Side-chain choices in a minibinder against a DUF6566 protein

The target was a DUF6566 domain-containing protein from Burkholderiales, and the sequence used may represent one domain of it.

Target sequence: MDTALQVGKYLVSSHARRNDDGHYTASVSIRSGHGSMAHDRVLRFVPVFDTQDRANRFAISQALTWIGARASATASSHLSTITRN

The site combined a helical face, running from R54 to A73, with a strand and loop spanning R41 to D50 and the nearby strand residues H23 and T25. The binder was a 94-residue minibinder.

Starting design: HLTLAEMEAAFEELARRAMRELGFGEEEEEGGEEEEGEAKPRKPSPEELSELRRIRNRARRYYRALDKKTFRSRLLRLLFKQLIDSIDIVLESQ

Computed backbone of the complex, before any changes:
Amino acid sequence: MDTALQVGKYLVSSHARRNDDGHYTASVSIRSGHGSMAHDRVLRFVPVFDTQDRANRFAISQALTWIGARASATASSHLSTITRN
Amino acid sequence: HLTLAEMEAAFEELARRAMRELGFGEEEEEGGEEEEGEAKPRKPSPEELSELRRIRNRARRYYRALDKKTFRSRLLRLLFKQLIDSIDIVLESQ
């Protein structure tokens, strides 16, 4: 896990892994804050990146996008404090 | 002229399309993994990049059209910006 970010009730944890050719792959874990289950959802991404930072930033951005797409269906919560670190 | 709800639906659609190009879909950790058939990371194909550019360009139009007057519109603007930025990171890595 390279970056962790709390977004409302979601804990977002990114991971960048260096593969054999020196590029980085990205994945992100999104832990549900609903309280019914401590359930992780893992998104794995197709693109490769030339730096660890790009892989992590991409993974975080995609997780935020995913959370936002779910929120638009109910339009209830706020992502009022989305700050890096 | 689109309502905020219609713009939210547009965001959801564009985000879903982008995830289809950029990810392996949504996976539940609990129930074991369903094979998607496209498990390995790789450089995106020209067709995938072209679709990502189309998604990003459309998202930019919504981003520019959203006002900043309400919390909801500002939040949606942030979400479109995150989608746009994530695609740009992929495009810049090519």

All complexes were modeled, and every binding outcome was predicted from those models rather than measured. Each mutant was made from, and compared with, the best design up to that point, called the current lead. All mutations were in the binder.

F11->L changed a helix 1 residue that rested against target T65 and A69. The mutant ranked worse and could not be placed reliably on the target. Leucine probably covered this patch of small side chains less fully than the aromatic ring.

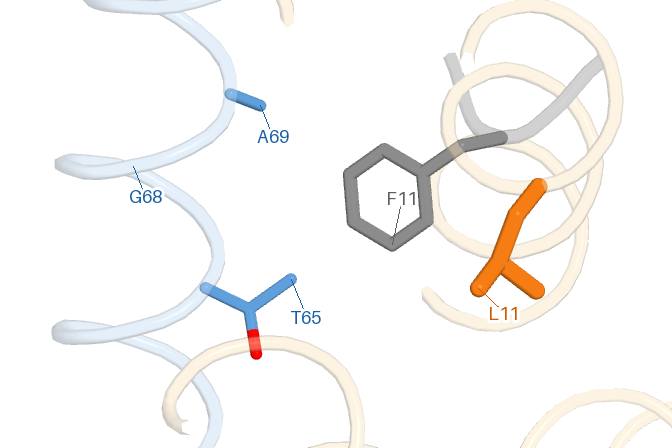
F11->L is shown near target T65, G68 and A69, with the old side chain gray, the new one orange and target residues blue. The close-ups each come from a single predicted structure, whose polar contacts are dashed; only those that persist from model to model count as bonds in the text.

F71->L altered a helix 3 residue with no consistent target contact. It ranked worse, and its binding mode was uncertain. The contacts did not explain this, although the ring may have supported the binder's own fold.

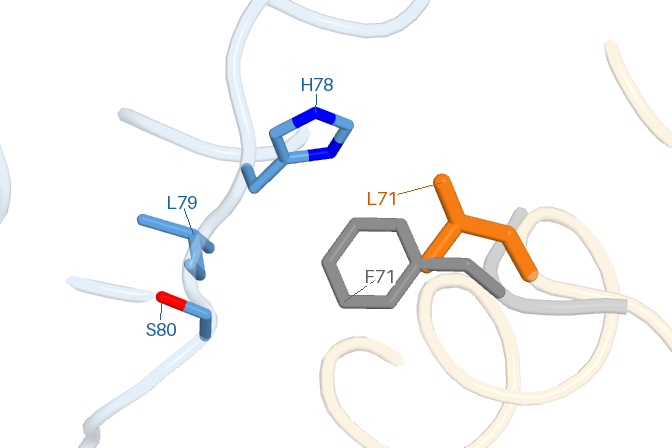
F71->L is overlaid on the earlier design's pose, with target H78, L79 and S80.

S86->E replaced a helix 3 serine that touched target F58 and Q62 and hydrogen-bonded to the latter. This mutation was expected to hurt. No dependable complex emerged, perhaps because a longer, charged side chain did not fit the space.

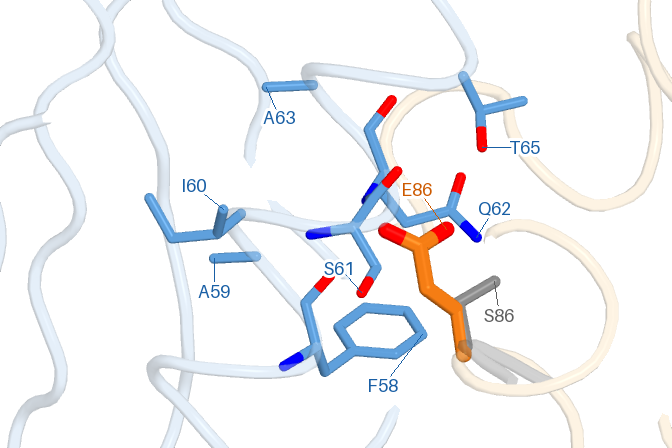
S86->E is overlaid on the earlier design's pose near target F58, S61 and Q62.

I89->Y, also in helix 3, changed a residue nestled among target F49, R54, R57 and F58. The tyrosine mutant ranked worse. Its placement was unresolved, and a rigid ring may have been too large for this pocket.

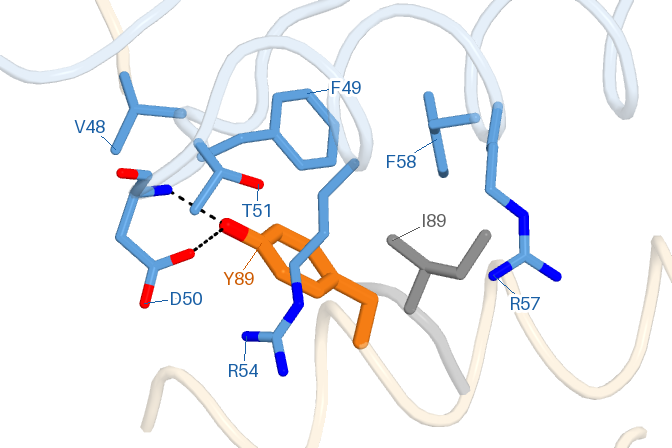
I89->Y appears among target F49, R54, R57 and F58.

P44->L exchanged a loop proline that made no steady contact with the target. The mutant ranked far better and became the current lead. The leucine lay against target V46 and P47, while binder Q94 gained a hydrogen bond to the backbone of target V48. Covering this nonpolar patch probably helped, and removing proline may also have let the loop settle.

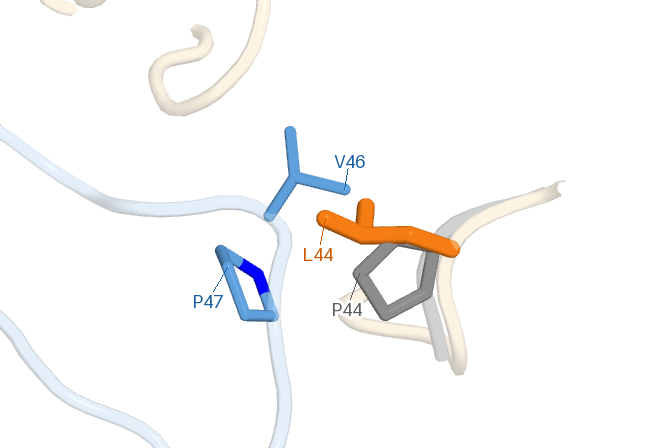
P44->L is shown beside target V46 and P47.

E26->D shortened an acidic loop residue that, in the current lead, only grazed target R41 and L43. The ranking was about the same, so glutamate stayed. Aspartate brushed target R41, V42 and L43, and binder F11 lost contact with target G68. With such light contacts, length apparently mattered little.

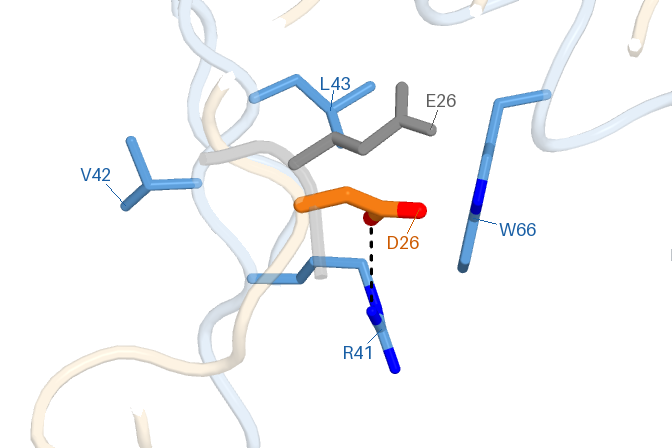
E26->D is drawn with target R41, V42, L43 and W66.

S86->L put a nonpolar residue in place of the serine beside target F58 and Q62. It ranked far worse, with no reliable bound arrangement. Together with the glutamate result, this suggested a need for a small side chain able to hydrogen-bond to target Q62.

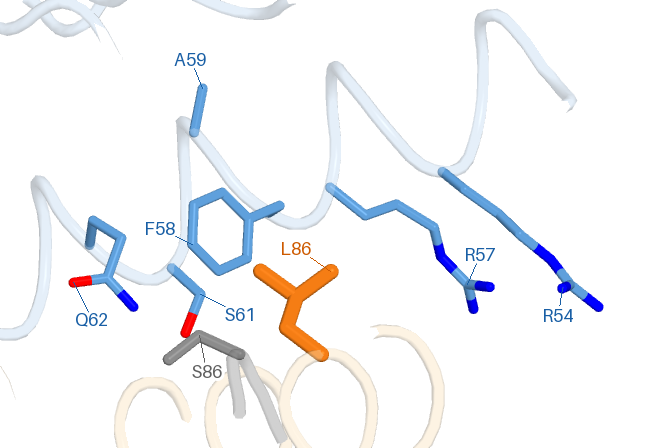
S86->L is shown near target F58, S61 and Q62.

K43->W changed a loop lysine that lightly touched target V48. The mutation was expected to hurt greatly. Tryptophan lay against target H23 and V48, but binder F11 lost its contact with target G68. The ring may have gained its local contacts at the expense of the wider fit.

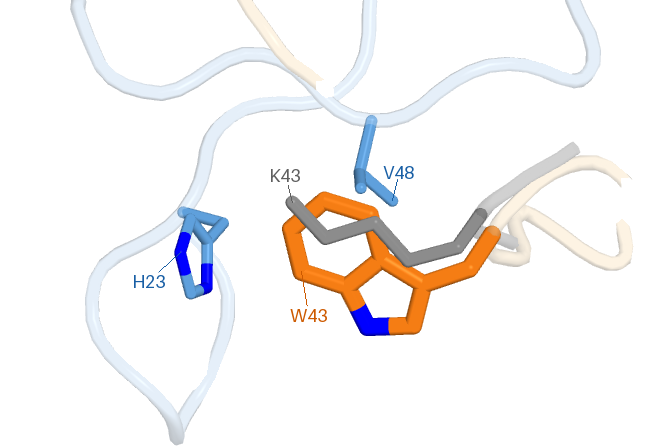
K43->W appears with target H23 and V48.

Q82->G removed a helix 3 side chain that hydrogen-bonded to target S61 and leaned on target L64. This mutant ranked far worse and had no well-defined position on the target. Glycine presumably gave up the packing and also destabilized the helix.

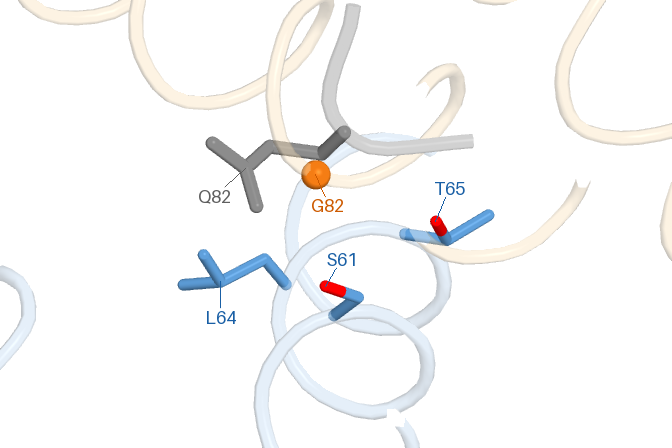
Q82->G is drawn beside target S61, L64 and T65.

Q82->I replaced the same glutamine, with its contacts to target S61 and L64, by a branched hydrocarbon. It ranked better and was carried forward. Isoleucine packed against both residues without a hydrogen bond, suggesting that nonpolar coverage mattered more here than the polar interaction.

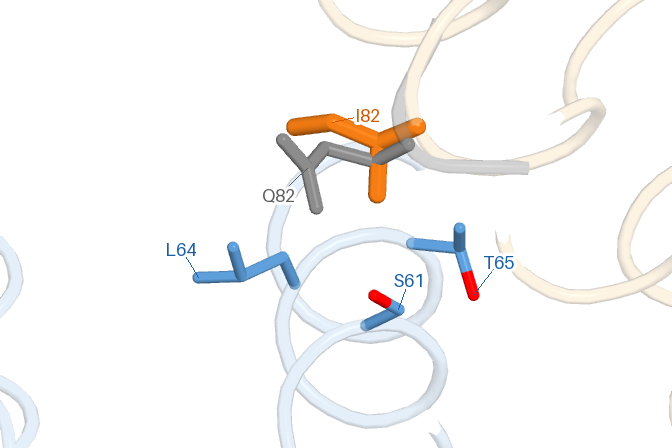
Q82->I is shown with target S61, L64 and T65.

I82->L moved the branch point of the side chain now touching target S61 and L64. The ranking hardly moved, and isoleucine was retained. Leucine contacted only target L64, while binder S86 gained packing against target Q62. Either aliphatic shape seemed acceptable.

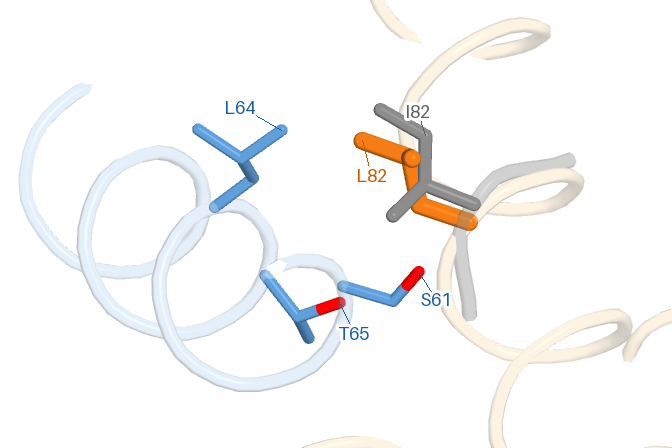
I82->L appears next to target S61, L64 and T65.

P41->I altered a loop proline that sat against target T25. The result ranked far worse. Isoleucine still touched that threonine, so the contacts offered no explanation, but proline's rigidity may have held the loop in a useful shape.

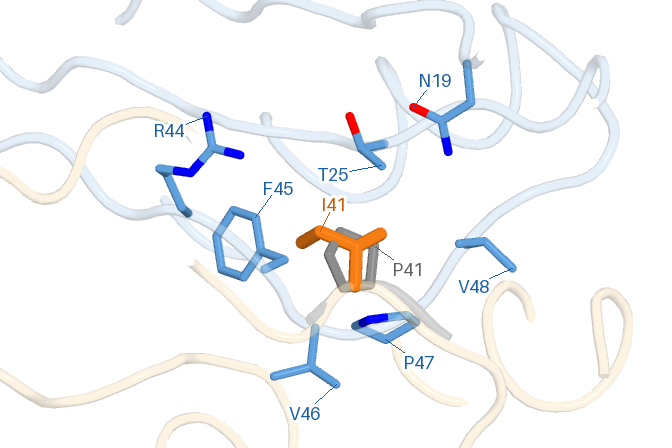
P41->I is shown near target T25, R44 and V46.

Q94->M changed the binder's terminal residue, which hydrogen-bonded to the backbone of target V48. The mutation was expected to be roughly neutral and was not kept. Methionine made no lasting contact. Binder M19 gained contacts with target T65 and W66, but it and binder F24 lost target F45, and binder K43 lost target V48. The gains and losses may have balanced.

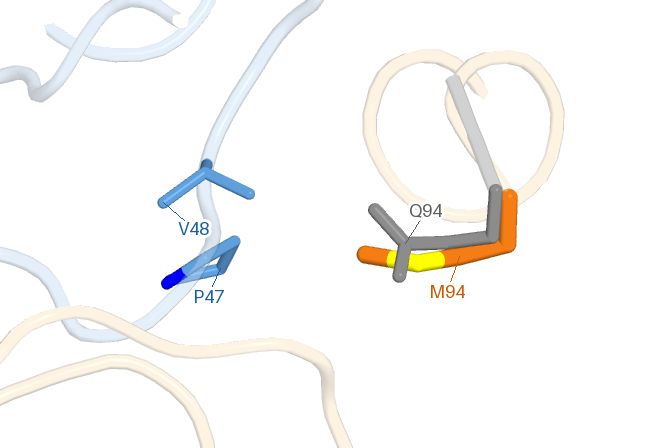
Q94->M is drawn with target P47 and V48.

R42->Y replaced a loop arginine that packed against target V46 and formed backbone-to-backbone hydrogen bonds with target V46 and V48. The mutant ranked far worse, and its docking was uncertain. Although tyrosine has the same backbone groups, its ring may have disturbed their alignment.

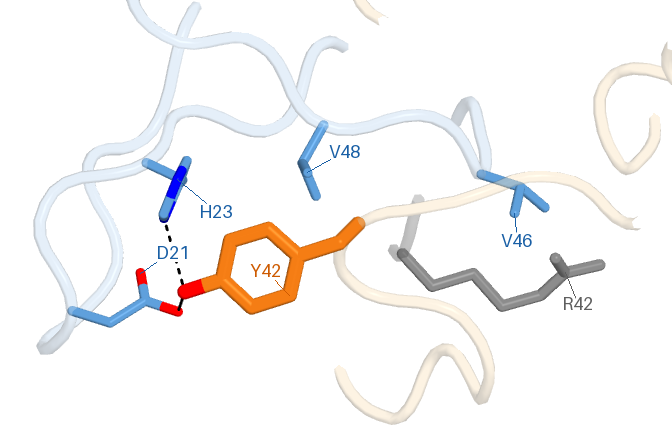
R42->Y appears among target D21, H23, V46 and V48.

I89->W enlarged the residue surrounded by target F49, R54, R57 and F58. Tryptophan ranked far worse and yielded no trustworthy complex. As with tyrosine, crowding was the likely cause.

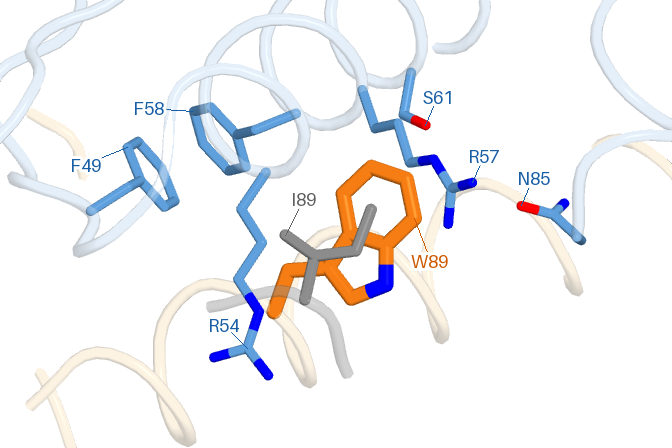
I89->W is shown with target F49, R54, R57 and F58.

E12->A trimmed a helix 1 glutamate that rested on target A69. The mutation was expected to help and joined the current lead. Alanine only skimmed target A69, S72 and A73, so added packing was an unlikely explanation. Removing a charge beside this uncharged patch, or stabilizing the helix, was more plausible.

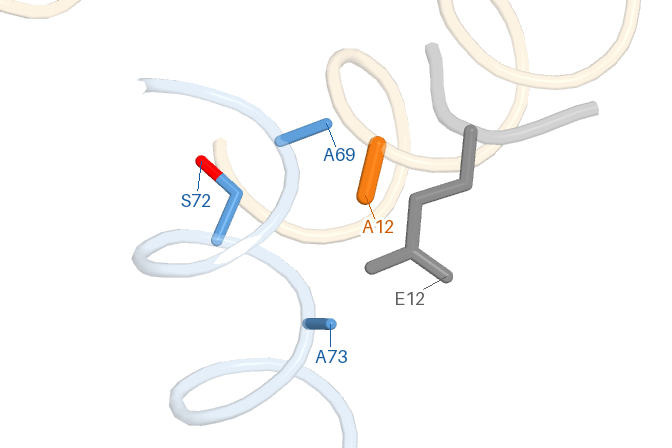
E12->A is drawn beside target A69, S72 and A73.

The best design of the series carried P44->L, Q82->I and E12->A. It ranked far better than the start, and its interface was predicted with confidence.

Final design: HLTLAEMEAAFAELARRAMRELGFGEEEEEGGEEEEGEAKPRKLSPEELSELRRIRNRARRYYRALDKKTFRSRLLRLLFKILIDSIDIVLESQ

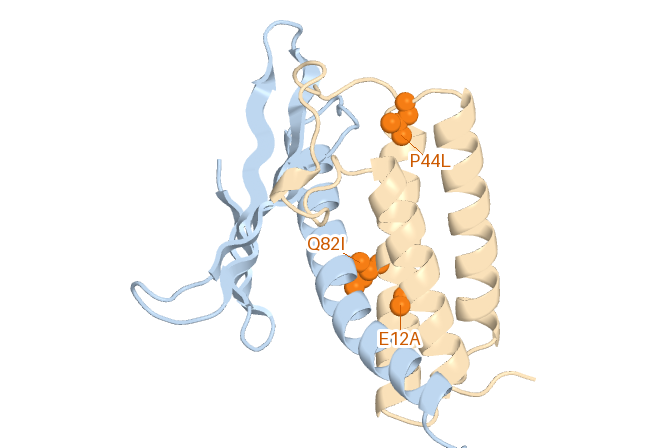
The final complex is shown with the target pale blue, the binder pale orange and the side chains that differ from the start as orange spheres.

Along the target's helical face, the predictions favored closely sized, mostly nonpolar binder side chains. These were phenylalanine at 11 over target T65, G68 and A69, alanine rather than glutamate at 12, and isoleucine or leucine at 82 against target L64. They also favored a small, polar serine at 86 for the hydrogen bond to target Q62, and isoleucine at 89 in the pocket beside target F49 and F58.

Along the target's strand and loop, the favored binder had proline at 41, arginine at 42 and leucine at 44, the last covering target V46 and P47. Binder L22 and F24 supplied backbone hydrogen bonds to target V46 and R44, and binder M19, L79, V90 and S93 added packing across the site, though none of these six was varied. The predictions disfavored leucine at binder positions 11 and 71, large aromatics at 42, 43 and 89, isoleucine at 41, glycine at 82 and larger side chains at 86.